# Editing a nanobody against GldC

The binding site on GldC, a gliding motility protein from Bacteroidota, posed a problem of mixed chemistry. Its helices and adjoining loops presented aromatic and aliphatic side chains among polar and charged ones, and covering such a surface means burying nonpolar groups without leaving charges unpartnered. Every structure and every verdict on binding below came from calculation, not measurement.

Target sequence: MWFTVKIQAFSQGTRLCTIKDWLNSCQIYLIPMAKKSQIHIDIELGEDQIPDTISWHATDSTASEPQTSKALMLSLWDPHYRETMRIDLWTREMTLEEMNVFMFQTFMTMADTYKKANNDEKLAASIRDFAVSFGEKTQVIKKT

Starting nanobody: EVQLVESGGGLVQAGGSLRLSCVASGIDVDILDLAWYRQPPGNERDWVATIWGGRIYYADSVKGRFTVSRDNAKNTLYLQMNSLEPEDTATYYCWDKLLHIWGQGTLVTVSS

In silico complex, binder last:
């Protein structure tokens, strides 16, 4: 499975990346031009309107079956209103420890996304410094 | 401090097997984005294999001969290398993309 947060970062005007790019390098000469790509996310709600199941599948994915997830953070830039639309969901079974790891990994990968999009290593490093501090305070990074 | 330490390298004859270990400290190994790289003498580092979310990907040159596994209880990533060839001679590195951390490397020499 090659779908990552990197696809979202590429909407900031950088070059498109193949979803097979496991080193986060953007080489897209093998992707057919004008081909539609879709991401399908299905959310099964309980009677109390809390997510029980999140499943997803991308049309360009090499995975043969939909994948399950316990959490989703989706950010969509609306250029008309200049707003970031957020869809943040997590299932009933998501634990606090899992949320801390999820947030830590998200912060770390957002730093990589920023460097790739804006070529600003100094600010990307500042984001990583915050992420490390978060990891220490939540004990995702264990005390020494 | 998060650290990665490789071990298990050595001299082995062609056709032999060797298992490398990468021990993580300061963080659980299963939340990292880990990979194996190797640097043949006089050459650049080459990607060998990656483990992410329980899925394992291999470079074409090692498929079928190398196997990656992870032991969370020992906080260790393994590289089992079978059917070794002289072209596999390199310093092998464990790398975490999430934190941008390299290990110090372990030398594997495959004699003909």
């Amino acid at each position: 499975m090659w779908f990552t947060v990197k696809i979202q970062a590429f909407s900031q005007g950088t070059r498109l990346c193949t979803i097979k790019d496991w080193l986060n390098s953007c080489q897209i000469y093998l992707i057919p031009m004008a081909k539609k790509s879709q991401i399908h996310i299905d959310i099964e709600l309980g009677e109390d309107q809390i997510p029980d199941t999140i499943s997803w599948h991308a049309t360009d994915s090499t995975a043969s079956e939909p994948q399950t997830s316990k959490a989703l953070m989706l950010s969509l830039w609306d250029p008309h209103y200049r707003e970031t639309m957020r869809i943040d969901l997590w299932t009933r079974e998501m634990t606090l420890e899992e949320m801390n790891v999820f947030m830590f990994q998200t912060f770390m990968t957002m730093a990589d996304t920023y460097k790739k999009a804006n070529n600003d290593e100094k600010l990307a490093a500042s984001i990583r410094d915050f992420a490390v501090s978060f990891g220490e305070k939540t004990q995702v990074i264990k005390k020494t | 401090e998060v650290q990665l330490v490789e071990s298990g390298g050595g001299l082995v004859q062609a056709g032999g097997s060797l298992r490398l270990s990468c021990v993580a400290s300061g963080i659980d190994v299963d939340i990292l984005d880990l990979a194996w790289y190797r640097q043949p003498p006089g050459n650049e580092r080459d990607w060998v294999a990656t483990i992410w979310g329980g899925r394992i990907y291999y470079a074409d040159s090692v498929k079928g001969r190398f196997t990656v596994s992870r032991d969370n209880a020992k906080n260790t990533l393994y590289l089992q290398m079978n059917s070794l060839e002289p072209e596999d001679t390199a310093t092998y590195y464990c790398w975490d993309k999430l934190l941008h951390i390299w290990g110090q490397g372990t030398l594997v020499t495959v004699s003909s």

Residues are numbered sequentially along each chain, not by an antibody scheme. In the starting model, the binder's CDR1 ran from the target helix bearing V101, F104 and Q105 to the tail bearing K142. CDR3 met the same helix from F104 to D112. Each step was compared with the parent sequence, the best design at that point.

## Step 1: L98->E and H100->R

These CDR3 edits lowered predicted affinity. L98 had rested against the target's F104, Q105 and M108, while H100 had hydrogen-bonded to D112 and leaned on R128. The variant had no reliable pose. Glutamate probably suited the largely nonpolar patch poorly, and arginine may have been repelled by R128.

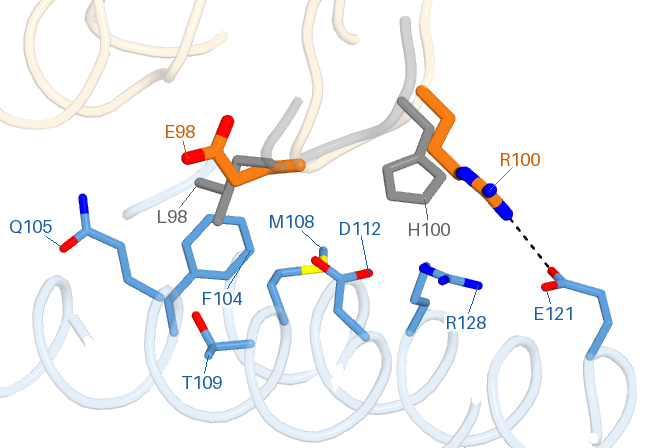
L98->E and H100->R near target F104, M108, D112 and R128, with old side chains gray, new ones orange and target residues blue. These views use one predicted model apiece and draw its polar contacts as dashes; the discussion ignores those that don't recur across predictions.

## Step 2: G26->V and I31->F

The calculation disfavored this CDR1 pair. G26 had made a backbone hydrogen bond with the target's K142, and I31 had touched V101 while its backbone bonded to Q105. No dependable pose remained. Phenylalanine may have been too bulky, or valine may have strained the loop.

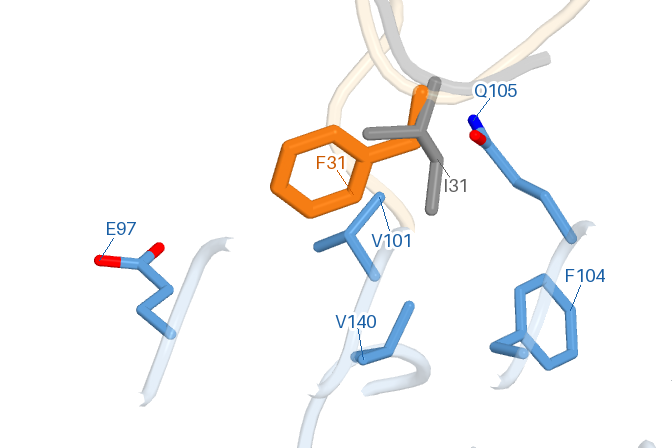
I31->F beside target V101, F104 and Q105.

## Step 3: R55->K and L99->V

Predicted affinity was about unchanged, and the parent sequence stayed. In CDR2, lysine lost the hydrogen bond that R55 had made to the target's Q67. V99 preserved leucine's contacts with F104 and M108, while binder T50 and K97 gained contact with target W22. A smaller hydrophobic residue thus seemed acceptable at 99.

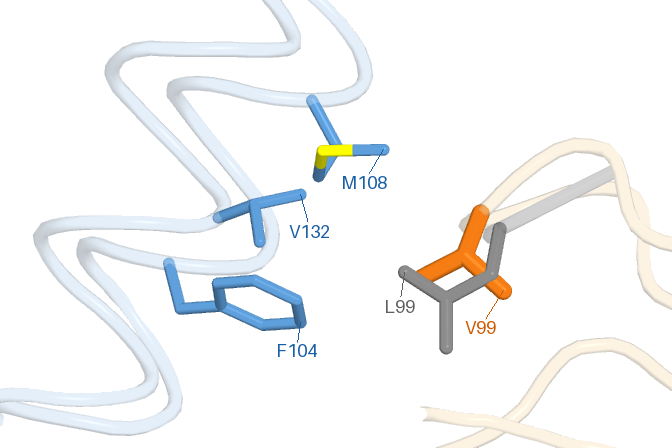
L99->V beside target F104 and M108.

## Step 4: D28->E and I31->T

This variant matched the parent sequence in silico and was not kept. Although the pose shifted, E28 maintained aspartate's salt bridge to the target's K142. T31 kept the backbone bond to Q105 and touched F104 instead of V101. Threonine branches at its beta carbon, as isoleucine does, which may explain the tolerance.

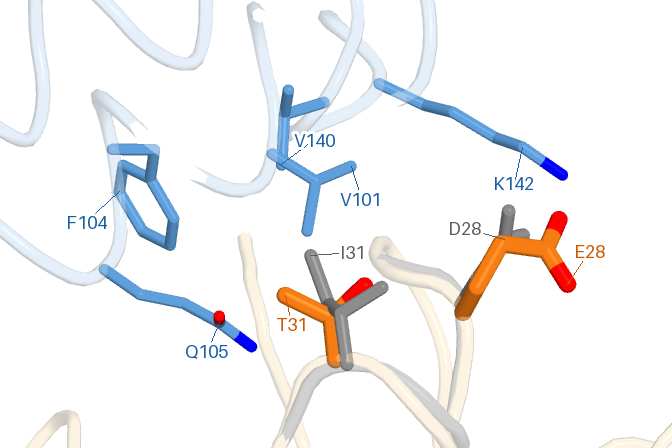
I31->T and D28->E near target V101, F104, Q105 and K142.

## Step 5: D28->T and L99->R

Together these edits were expected to reduce affinity sharply. The binder could no longer be placed with confidence. Threonine lacked the charge that had paired D28 with the target's K142, and arginine put a charge where L99 had covered F104 and M108. Either could have caused the loss.

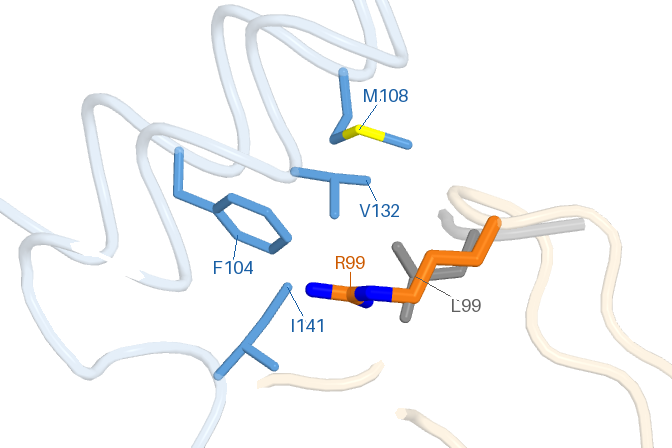
L99->R, laid onto the parent sequence's pose, near target F104 and M108.

## Step 6: Y57->N and K97->A

The calculation showed no clear preference, so neither edit was retained. Position 57 in CDR2 had no stable target contact before or after. K97 had touched the target's N24 and formed a salt bridge with D112, whereas alanine only grazed D112 in a shifted pose. That salt bridge appeared dispensable.

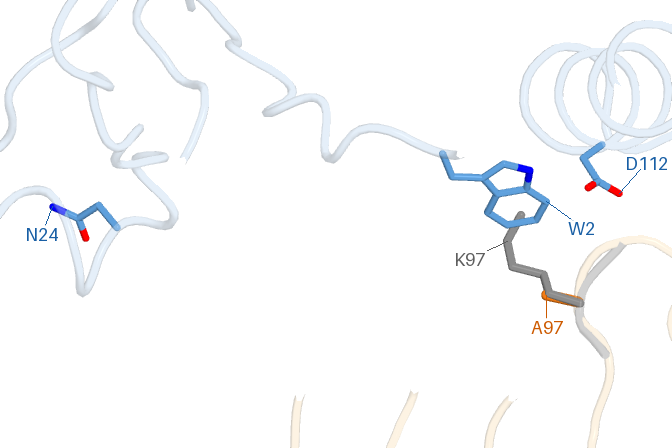
K97->A near target N24 and D112.

## Step 7: I31->M and K97->S

Predicted affinity was far lower. With no trustworthy pose, neither I31's contacts with target V101 and Q105 nor K97's with N24 and D112 had a clear replacement. Since alanine had been tolerated at 97, suspicion fell on methionine, which is longer than isoleucine and unbranched, although it was not tested alone.

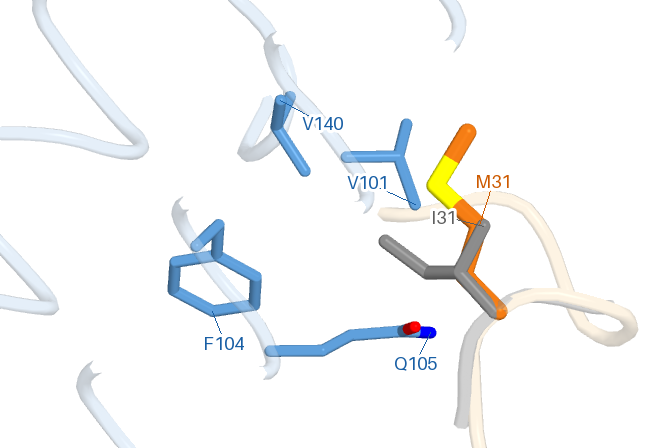
I31->M beside target V101, F104 and Q105.

## Step 8: G26->N and K97->R

These edits left predicted affinity roughly level and were set aside. N26 kept the backbone bond to the target's K142 and also lay against that residue, so glycine was not essential. The pose shifted, and R97, despite its charge, merely brushed D112 where lysine had formed a salt bridge.

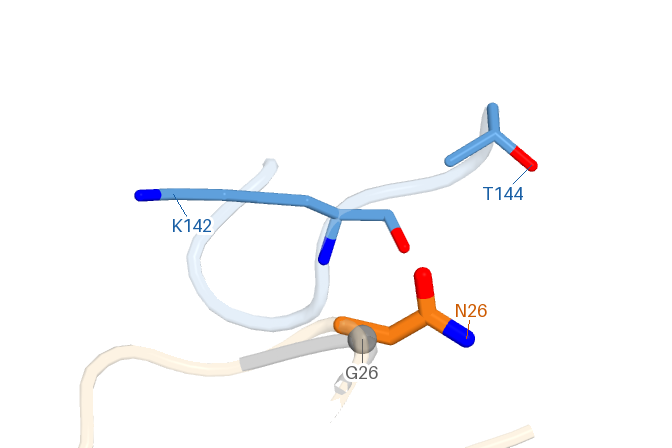
G26->N near target K142 and T144.

## Step 9: D28->W and H100->W

The double tryptophan variant underperformed badly in silico and gave no credible pose. D28 had paired with the target's K142, and H100 had bonded to D112. Large indole rings plausibly fitted these charged surroundings poorly, but their separate effects were unknown.

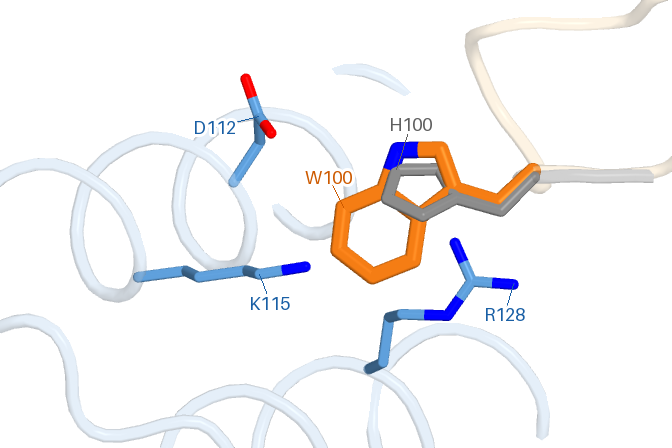
H100->W near target D112, K115 and R128.

## Step 10: Y57->R and L99->F

Modelled affinity hardly moved, and the parent sequence stood. Position 57 still had no lasting contact. F99 added the target's I141 to leucine's partners, F104 and M108. Binder I31 gained packing with Q105 and V140, and L98 a backbone bond to R128, but K97 lost its salt bridge to D112. More contacts did not mean higher predicted affinity.

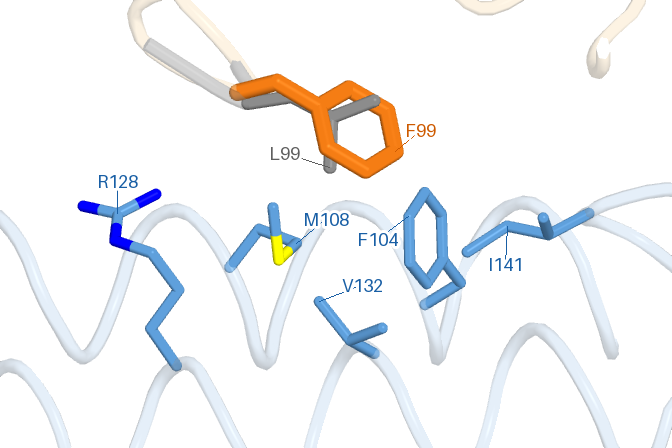
L99->F among target F104, M108 and I141.

## Step 11: I31->N and R55->G

The calculation strongly disfavored this pair and settled on no pose. Asparagine put a polar amide where I31 had met the target's V101, and glycine removed the side chain that had bonded to Q67. That bond had been lost harmlessly in step 3, so N31 was the likelier cause, though glycine could also have loosened CDR2.

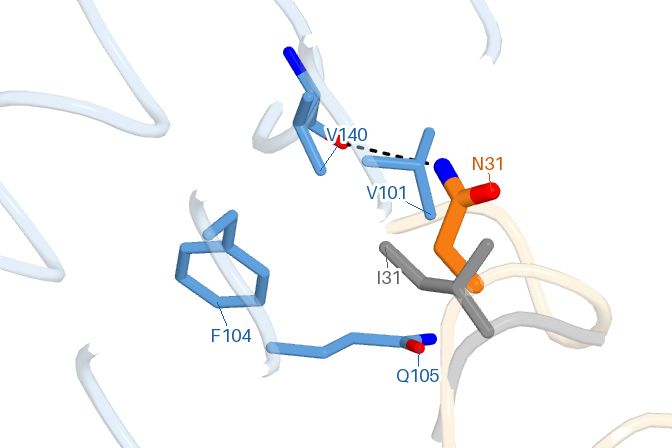
I31->N beside target V101, F104 and Q105.

## Step 12: L98->I and L99->H

A large drop in predicted affinity followed these edits. Both leucines had covered the target's F104 and M108, and the variant's placement was uncertain. Histidine may have been too polar for this patch, while isoleucine's different branching may have disturbed the fit at 98.

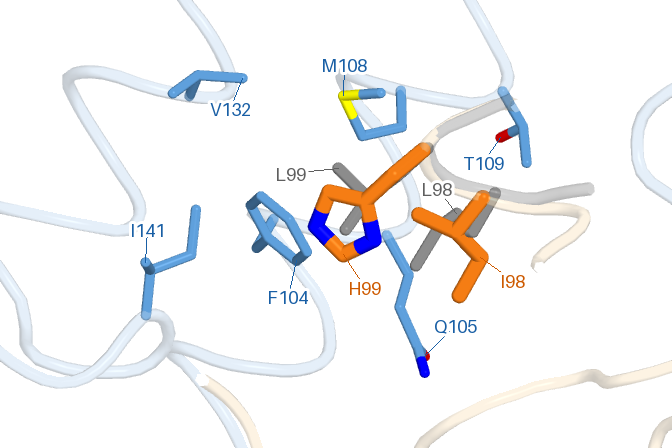
L98->I and L99->H, laid onto the parent sequence's pose, near target F104, Q105 and M108.

## Step 13: I31->V and Y57->S

This variant performed about as well as the parent sequence in silico and was not adopted. V31 retained the contact with target V101 and the backbone bond to Q105, and added F104. Position 57 remained unengaged, the pose shifted, and K97 lost its salt bridge to D112. Again, a compact beta-branched residue seemed to fit at 31.

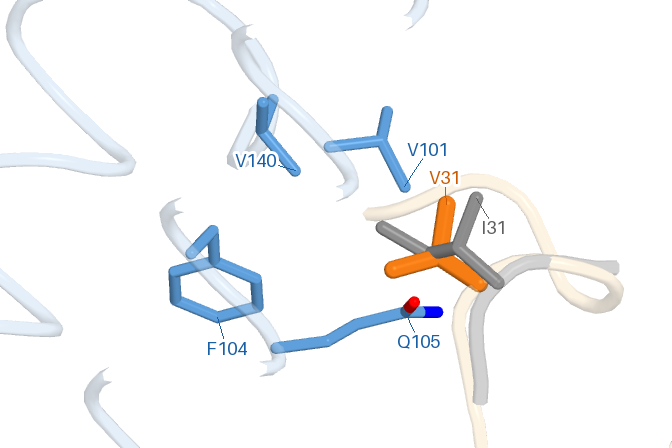
I31->V beside target V101, F104 and Q105.

## Step 14: G26->R and D33->Y

Predicted affinity was higher, and this CDR1 variant became the parent sequence. R26 kept glycine's backbone bond to the target's K142, added a hydrogen bond to that residue's backbone, lay against I141 and formed a salt bridge with E136. Arginine suited the spot in principle, having a nonpolar stem and a charged tip. Y33 lightly touched Q105 and T109, where aspartate had made no consistent contact. Neither edit was tested alone.

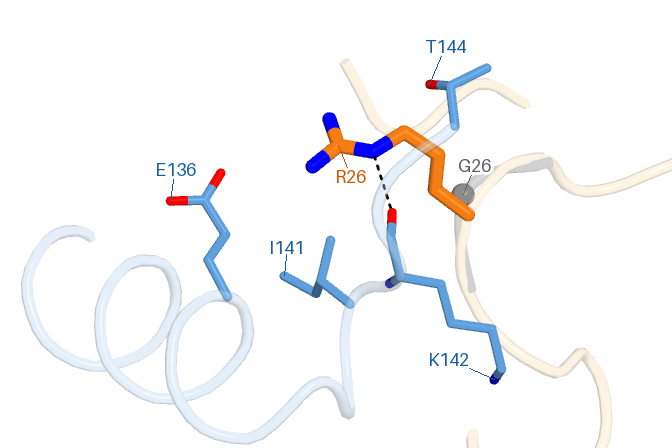
G26->R near target E136, I141 and K142.

## Step 15: R26->D and I27->A

Against the new parent sequence, these edits were expected to reduce affinity greatly. No convincing pose emerged. Aspartate reversed the charge that had paired with the target's E136, and alanine removed most of the side chain with which I27 had met F104. Repulsion and lost packing were both plausible causes.

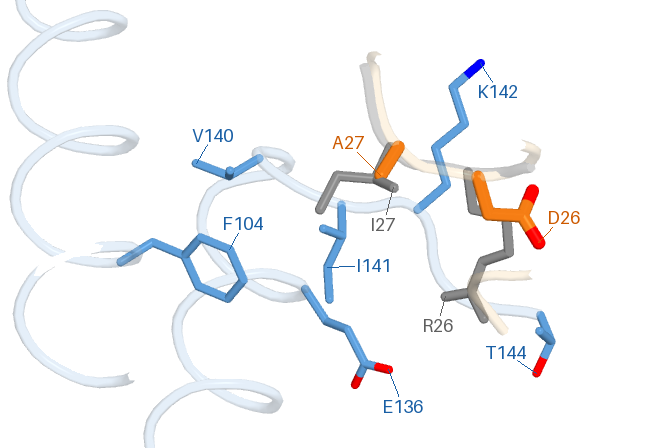
R26->D and I27->A near target F104, E136, I141 and K142.

## Step 16: W52->F and L99->F

The calculation favored this pair, and both edits were kept. In CDR2, F52 settled against the target's W22, whereas tryptophan had found no steady partner. L99 had touched only M108 in this parent sequence, but F99 reached F104 and I141 as well, and binder H100 gained packing against D112. Because F99 had brought no gain in step 10, the improvement may have depended on F52 or on the edits from step 14.

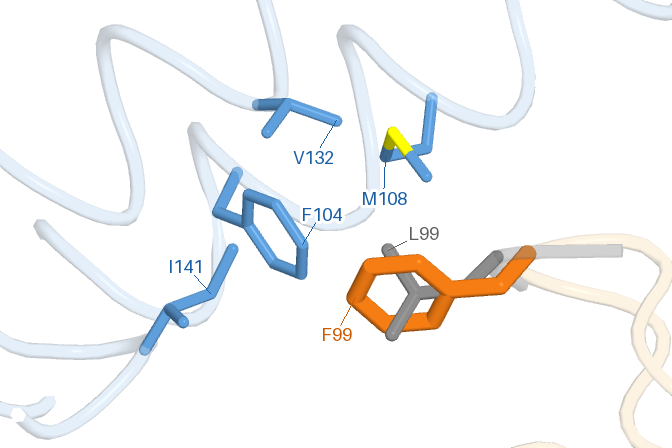
L99->F among target F104, M108, V132 and I141.

## The resulting design

The best design overall combined G26->R, D33->Y, W52->F and L99->F. It far outperformed the starting nanobody in silico, although its predicted interface was only moderately confident.

Final nanobody: EVQLVESGGGLVQAGGSLRLSCVASRIDVDILYLAWYRQPPGNERDWVATIFGGRIYYADSVKGRFTVSRDNAKNTLYLQMNSLEPEDTATYYCWDKLFHIWGQGTLVTVSS

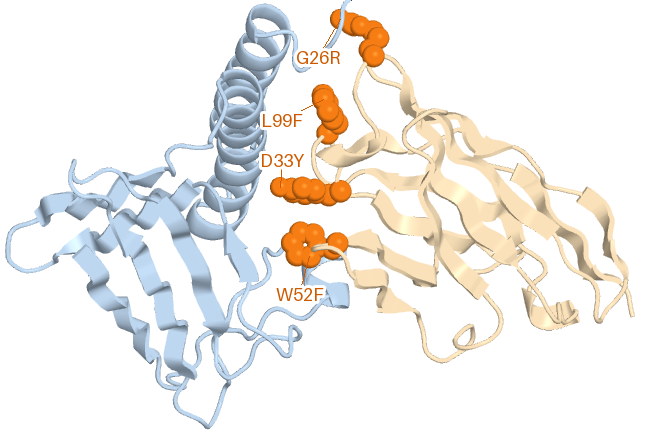
The whole final complex, with the target pale blue, the binder pale orange and side chains that differ from the start as orange spheres.

## What the target wants from a binder

The predictions favored nonpolar cover for the target's F104, M108 and I141, supplied by binder I27, L98 and F99. Position 99 accepted leucine, valine or phenylalanine. Position 31, beside V101 and Q105, tolerated the beta-branched isoleucine, valine and threonine. A second nonpolar patch, target I19, W22 and L23, was covered in the final model by binder Y33, Y37, W47, T50, F52, Y57, W95 and K97, mostly aromatic residues.

Around these patches, the calculations favored designs with an acid at binder 28 facing K142, histidine at 100 facing D112, and arginine at 26 along I141 and the K142 backbone. R26's salt bridge to E136 was absent from the final model, so its packing and hydrogen bonds may have mattered more. Binder positions 55, 57 and 97 each tolerated some substitution.

The predictions argued against charged or polar residues at 98 and 99, phenylalanine, methionine or asparagine at 31, loss of the acid at 28, bulky replacements at 100, and an acid at 26 combined with a shortened side chain at 27. All these warnings came from paired edits, so blame for any single residue remained an inference.